User: Which surface of the target, a YggU-like protein from Sordariomycetidae, does this minibinder cover?

Target: MNMVEWSVAPCGSSNLFLTSPSSIERHRKSDYEFQIKPNMSQLSSIRYVAATKKSPLATLLLKCHVKPGASKSREGVAAVTDDAVELCVSAQAREGEANKAVVIVLSKALGLAKSDLTITHGLKSRDKIVLINGKLAQGPEADVISRAQKLLRKASQV

Starting binder: SEAERDAAMNADELLDNIARYINRIKLYRKRRKKAGGKKAAKIDRILRRLKKRLKRLKKLLDAQ

Folding the sequences together gives this model.
């Protein structure tokens, strides 16, 4: 049963264990990927929410980080990272104005009507979840995510 | 119970369900605009239930 595959290193002069840093990259991968489990859908800044029988249309969720108080000329998508869609808005840190600006910035970047966008969480926070419904979210998951990424990254390069 | 199942959801499950309930509410609001009489009353009851559940899911997410 137990399997003595590891006998004690006999001689005390055989110290092969040097002081080297051991554990390093466990923050992002180990929390999400199990050894054998297949790829999950993205836990990244863009999350696909599949349709169900009772909710027959798919949606996207964007994890956004909002920097308020930017100049008007800097308003827009600043970056798309694995962890967040970074947004700059000119509105001050008053929650209603920042939320309105977030919807406008994303509406322009994604080519969507404002009614296709809903802030579902973080109304009083710089870290917001934005729901996208409508045509952009329909189709195979990989295509939907790729299309959203391309639009947001294109907007960030302007 | 429904409340027990909701309380067992992790944050990702809550986010997915919040998104689905928002979309369902939008669909029923469109149907409501076209409805009258008894059909409108039925849709109003469904919307009230969906909105109550959405509020509960958001509260659970805030507690995470």

Reply: It lies across a face of strands and nearby loops, mainly using its second helix. Every structure and binding effect here is a model's prediction, presumably a reasonable guess, and none is measured.

User: The first trial changes the binder's A to V at position 19, L to E at 27 and L to I at 61. On the target, the old residues touch the V49, L61 and L131 patch, P56 and H121, respectively. Is the variant predicted to outperform the starting baseline?

Reply: No, it underperforms badly, with no reliable modelled pose. Branched valine may crowd the patch, though any of the mutations could be responsible.

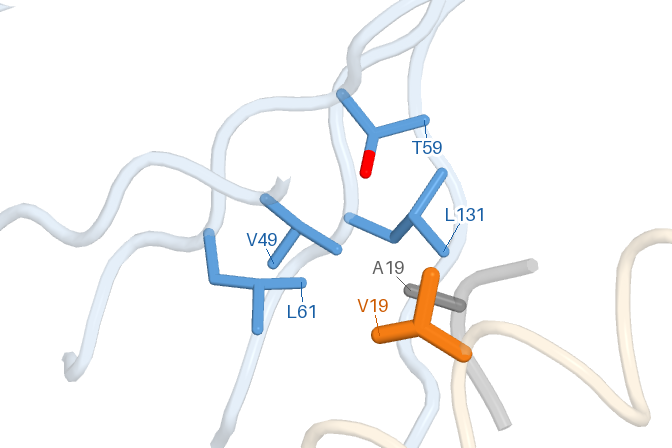
A to V at position 19 near target V49, L61 and L131, with the old side chain gray, the new orange and target residues blue. Throughout, dashed lines are the polar contacts of just the one model drawn; the text follows the consensus of the predictions, so the two can differ.

User: Take A to G at position 19, over that patch, with L to I at 61, beside target H121. Stronger or weaker?

Reply: Much weaker, by prediction, and the binder has no dependable placement. Glycine removes the packing methyl group and loosens helices, but the isoleucine remains a suspect too.

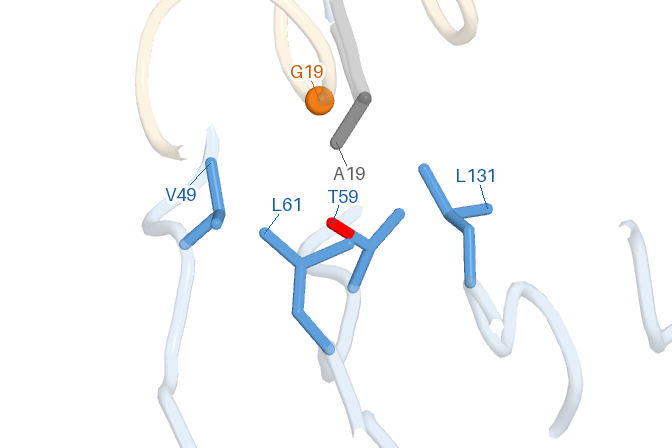
A to G at position 19, with target V49, T59, L61 and L131.

User: Binder D16 forms a salt bridge with target R47 and touches V49, while binder L27 meets target P56. True or false: D to T at position 16 with L to N at 27 boosts predicted affinity.

Reply: False; it stays about level, so the baseline stands. T16 hydrogen-bonds to R47, perhaps standing in for the salt bridge. N27 makes no lasting contact, suggesting that touching P56 is dispensable.

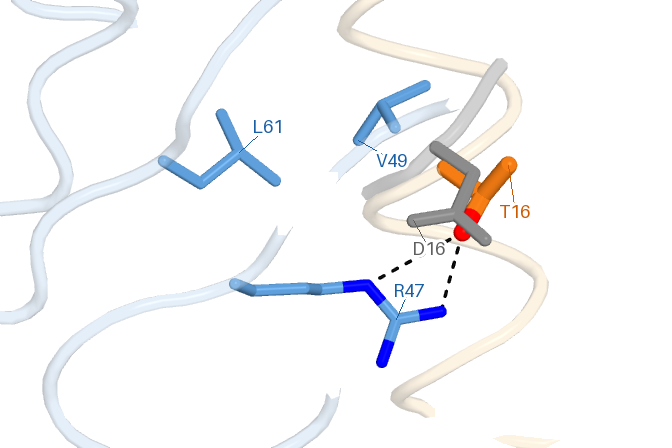
D to T at position 16, with target R47, V49 and L61.

User: Next come D to L at position 16, the partner of target R47, and R to D at 24, which rests against target K54 and S55. Does this outperform the baseline?

Reply: No, the prediction is far worse and the pose uncertain. Leucine cannot offer R47 a polar partner as aspartate and threonine do, which may matter, although the mutation at 24 is not separated from it.

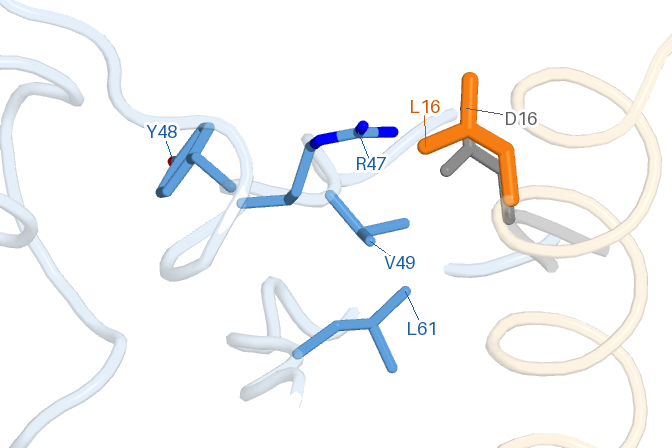
D to L at position 16, with target R47, Y48, V49 and L61.

User: What about A to L at position 19, over the hydrophobic patch, with I to V at 22, which contacts target T120 and L131? Stronger or weaker?

Reply: Far weaker in the model, with no convincing pose. Leucine may be too large to let the helix lie close, and valine may also give up some packing.

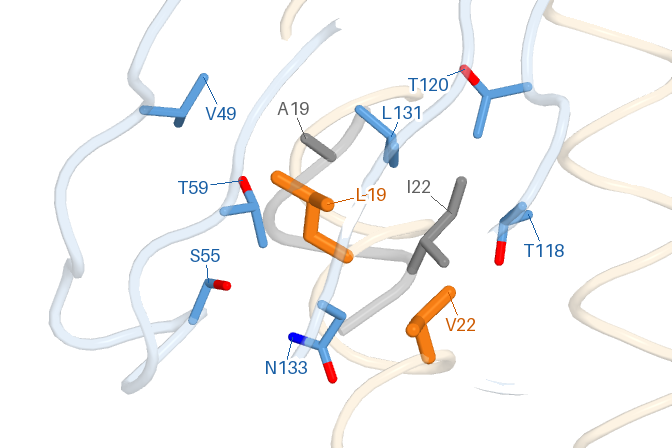
A to L at position 19 and I to V at 22, with target V49, T120 and L131.

User: Binder R20 lies along target V49, T52 and S55, hydrogen-bonding to S55 and the A50 backbone. Binder R24 touches target K54 and S55; binder Y28 has no steady contact. True or false: R to K at position 20, R to Y at 24 and Y to Q at 28 raise affinity.

Reply: False; predicted affinity drops. K20 keeps the packing but loses the hydrogen bonds, Y24 only grazes K54, and Q28 stays clear. Losing those bonds without replacement at position 20 is one possible cause.

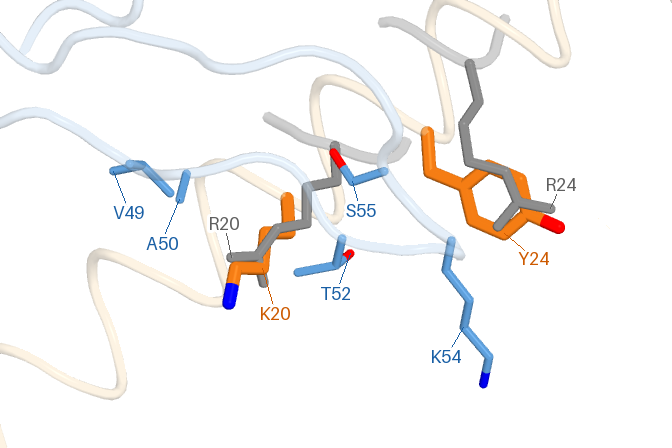
R to K at position 20 and R to Y at 24, with target A50, T52, K54 and S55.

User: Now A to G at position 19, on the patch, joins K to E at 26, where lysine hydrogen-bonds to target T118 and the S115 backbone. Does that beat the baseline?

Reply: No, it is predicted to fall far short, with no settled pose. Glycine again removes packing, and glutamate cannot donate lysine's hydrogen bonds; either could matter.

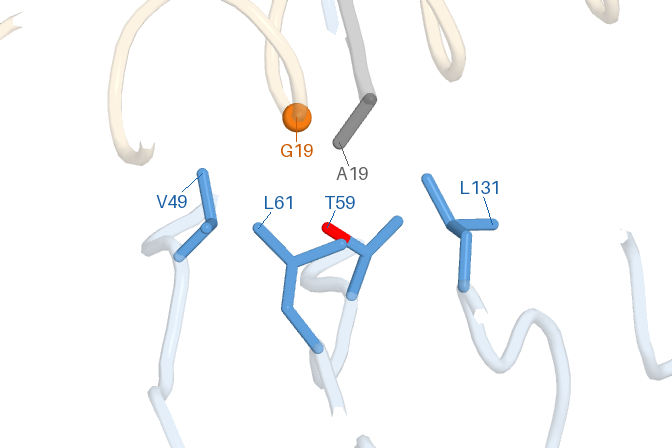
A to G at position 19, with target V49, T59, L61 and L131.

User: Consider D to V at position 12, D to W at 16 and A to W at 19. Both aspartates contact target R47, and the alanine faces the patch. Stronger or weaker?

Reply: Much weaker, as computed, and no pose is trustworthy. The tryptophans probably crowd this face, while R47 loses its acidic neighbors.

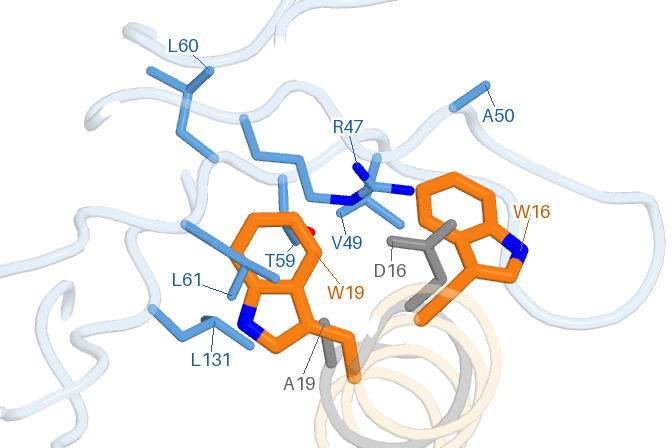
D to W at position 16 and A to W at 19, laid onto the baseline pose near target R47, V49 and L131.

User: Binder N23 touches target T59, and binder K26 bonds to target S115 and T118. True or false: N to M at position 23 with K to E at 26 boosts affinity.

Reply: True, predicted affinity rises greatly, and this becomes the baseline. M23 packs against target T59 and N133, while E26 has no persistent contact. Methionine's long, flexible nonpolar chain plausibly covers this surface better, though it is not tested alone. Since E26 is tolerated here, glycine at 19 looks the likelier problem in their earlier pairing.

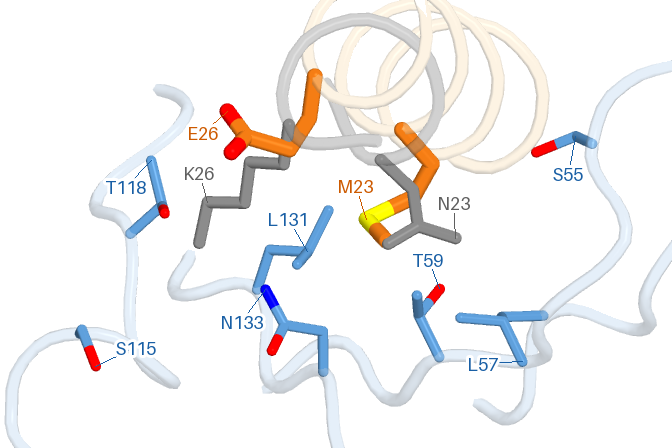
N to M at position 23 and K to E at 26, with target T59, S115, T118 and N133.

User: Binder D12 now forms a salt bridge with target R47, and binder I22 touches target T120 and L131. Does D to G at position 12 with I to T at 22 outperform this baseline?

Reply: Yes, it is predicted to, and both mutations carry forward. G12 hydrogen-bonds to R47 through its backbone. T22 keeps the old packing, adds target T118 and hydrogen-bonds to T120, so its methyl and hydroxyl seem suited to this partly polar spot. Binder I18 also gains T120, and M23 reaches L131. Neither mutation can take sole credit.

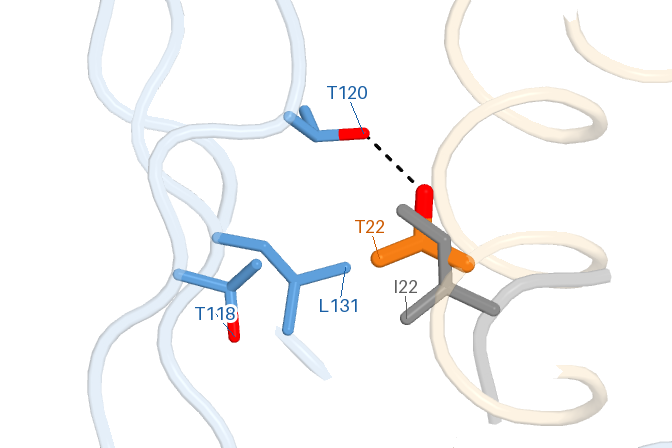
I to T at position 22, with target T118, T120 and L131.

User: Take L to K at position 15, D to Y at 16 and K to Q at 58. The leucine touches target R47 and L61, the aspartate pairs with R47, and the lysine meets target H121 and the T120 backbone. Stronger or weaker?

Reply: Far weaker by prediction, with no clear pose. Placing a positive charge near R47 while removing its acidic partner is probably unfavorable, and tyrosine adds bulk.

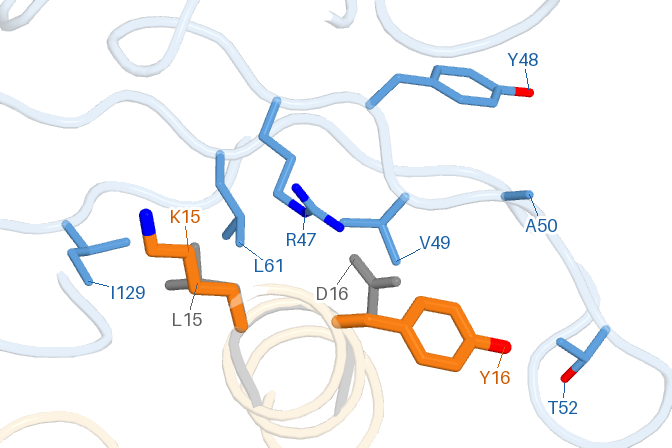
L to K at position 15 and D to Y at 16, laid onto the baseline pose near target R47, V49 and L61.

User: Binder A11 and E26 lack steady contacts, while binder R20 touches target V49 and S55 and bonds to the A50 backbone. True or false: A to S at position 11, R to E at 20 and E to K at 26 increase affinity.

Reply: True, computed affinity goes up, and all three enter the baseline. E20 hydrogen-bonds to target T52 and touches S55. The restored K26 bonds to the target's S115 backbone, T118 and N133, while S11 stays off the interface. Those bonds may explain the gain, as may having an acid near target K54.

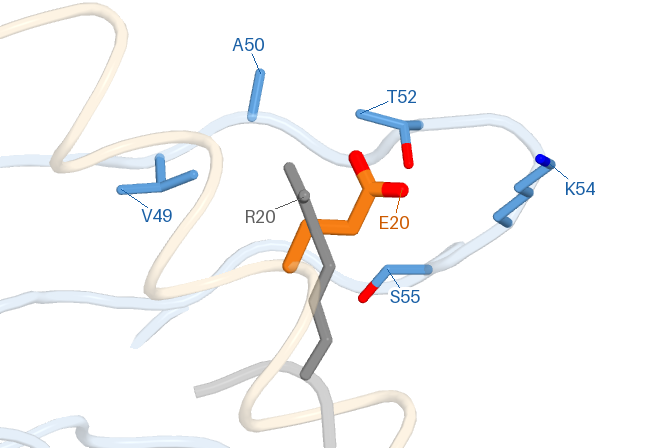
R to E at position 20, with target V49, A50, T52, K54 and S55.

User: Binder R24 presses against the like-charged target K54, and binder Y28 has no regular partner. Does R to Y at position 24 with Y to L at 28 outperform the baseline?

Reply: No, they are predicted to perform alike, so neither mutation is kept. Y24 packs against K54, and L28 stays clear. The like-charge pairing disappears without evident benefit, suggesting it costs little.

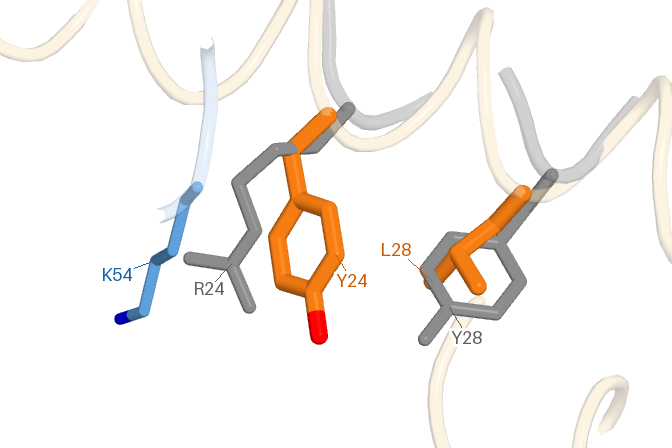
R to Y at position 24 and Y to L at 28, with target K54.

User: Suppose L to D at position 15, against target R47 and L61, comes with Q to F at 64, the binder's free end. Stronger or weaker?

Reply: Much weaker in the prediction, without a credible pose. Aspartate might seem to suit R47, but like lysine it puts charge beside target L61. That suggests position 15 needs nonpolar packing, though the terminal mutation could contribute.

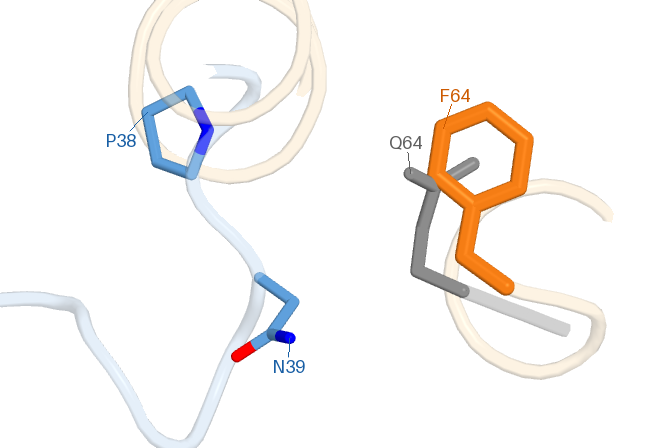
Q to F at position 64, laid onto the baseline pose near target P38 and N39.

User: Binder A8 and Q64 have no steady contacts, and binder L54 just brushes target T120. True or false: A to N at position 8, L to F at 54 and Q to L at 64 boost affinity.

Reply: False; modelled affinity stays roughly level, and the baseline remains. N8 stays clear, F54 still only brushes T120, and L64 makes a backbone hydrogen bond to target N39. These positions seem peripheral.

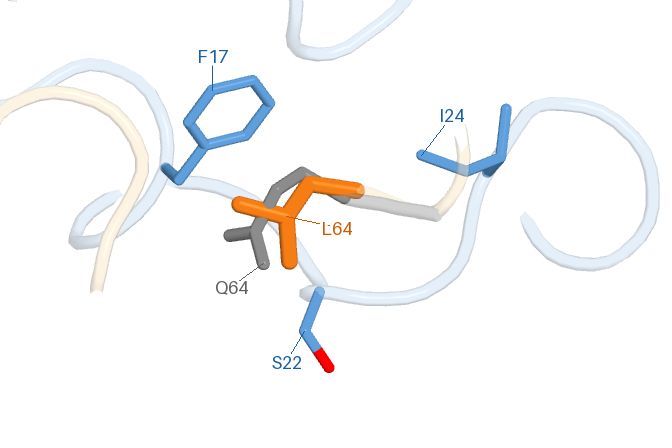
Q to L at position 64, with the old binder laid onto the new pose, near target F17, S22 and I24.

User: Binder M23 covers target T59, L131 and N133, and binder K58 meets target H121 and the T120 backbone. Does M to P at position 23 with K to E at 58 outperform the baseline?

Reply: No, it is expected to underperform badly. Both new residues only skim the target, and the bonds from binder E20 to T52 and binder K26 to N133 vanish. Proline probably distorts the helix, while glutamate cannot donate a hydrogen bond to the backbone.

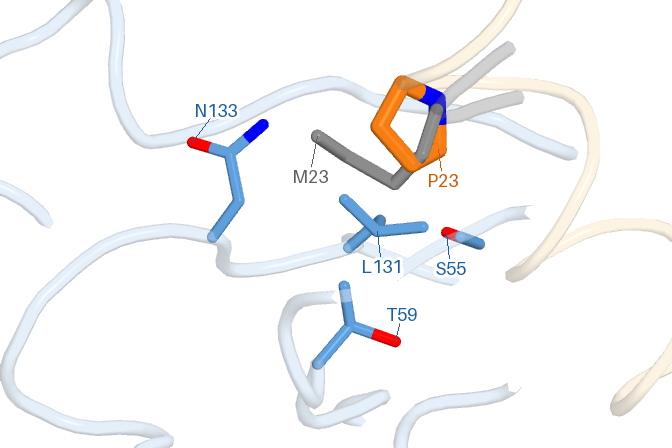
M to P at position 23, with target S55, T59, L131 and N133.

User: Binder G12 bonds to target R47 through its backbone, and binder A19 touches target V49 and L61. With G to S at position 12 and A to V at 19, stronger or weaker?

Reply: Far weaker, by prediction. S12 adds a hydrogen bond to R47, and V19 additionally reaches target T59 and L131, so their contacts alone do not explain the drop. However, binder D16 loses V49, and binder E20 loses T52 and S55. Valine may wedge the helix away from these partners.

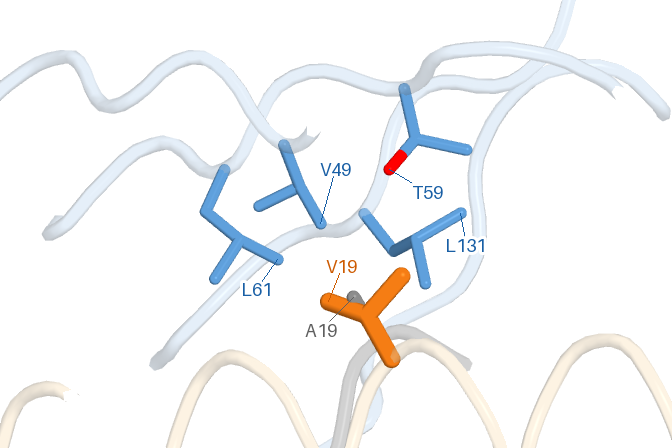
A to V at position 19, with target V49, T59, L61 and L131.

User: Which design is best overall, and what does this target want?

Reply: The best carries A to S at position 11, D to G at 12, R to E at 20, I to T at 22 and N to M at 23, with K26 restored. It has a confidently modelled interface and is predicted to bind far better than the start.

Its sequence is: SEAERDAAMNSGELLDNIAEYTMRIKLYRKRRKKAGGKKAAKIDRILRRLKKRLKRLKKLLDAQ

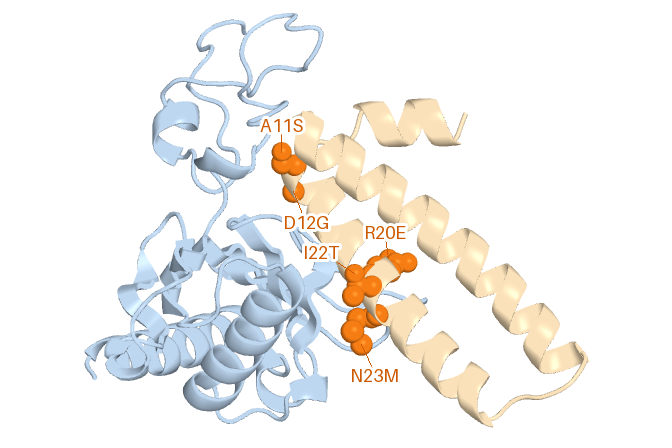
The final complex, with the target pale blue, the binder pale orange and side chains differing from the start as orange spheres.

The predictions favor an intact second helix lying close to the target's strands, with alanine at binder position 19 over target V49 and L61. Every variant with glycine or a larger residue there fares far worse, though always alongside other mutations. Around it, they favor nonpolar leucine at 15 against target R47 and L61, flexible methionine at 23 over target T59, L131 and N133, and threonine at 22 to pack against and hydrogen-bond to target T120.

At the edges, they favor a small polar partner for target R47 at binder position 16, preceded by glycine at 12. Glutamate at 20 bonds to target T52, and lysines at 26 and 58 reach the target backbone at S115 and T120. Binder positions 24, 27 and 28 appear more forgiving. The predictions argue against charge at 15, bulky hydrophobic or aromatic residues at 16, proline at 23 and any departure from alanine at 19.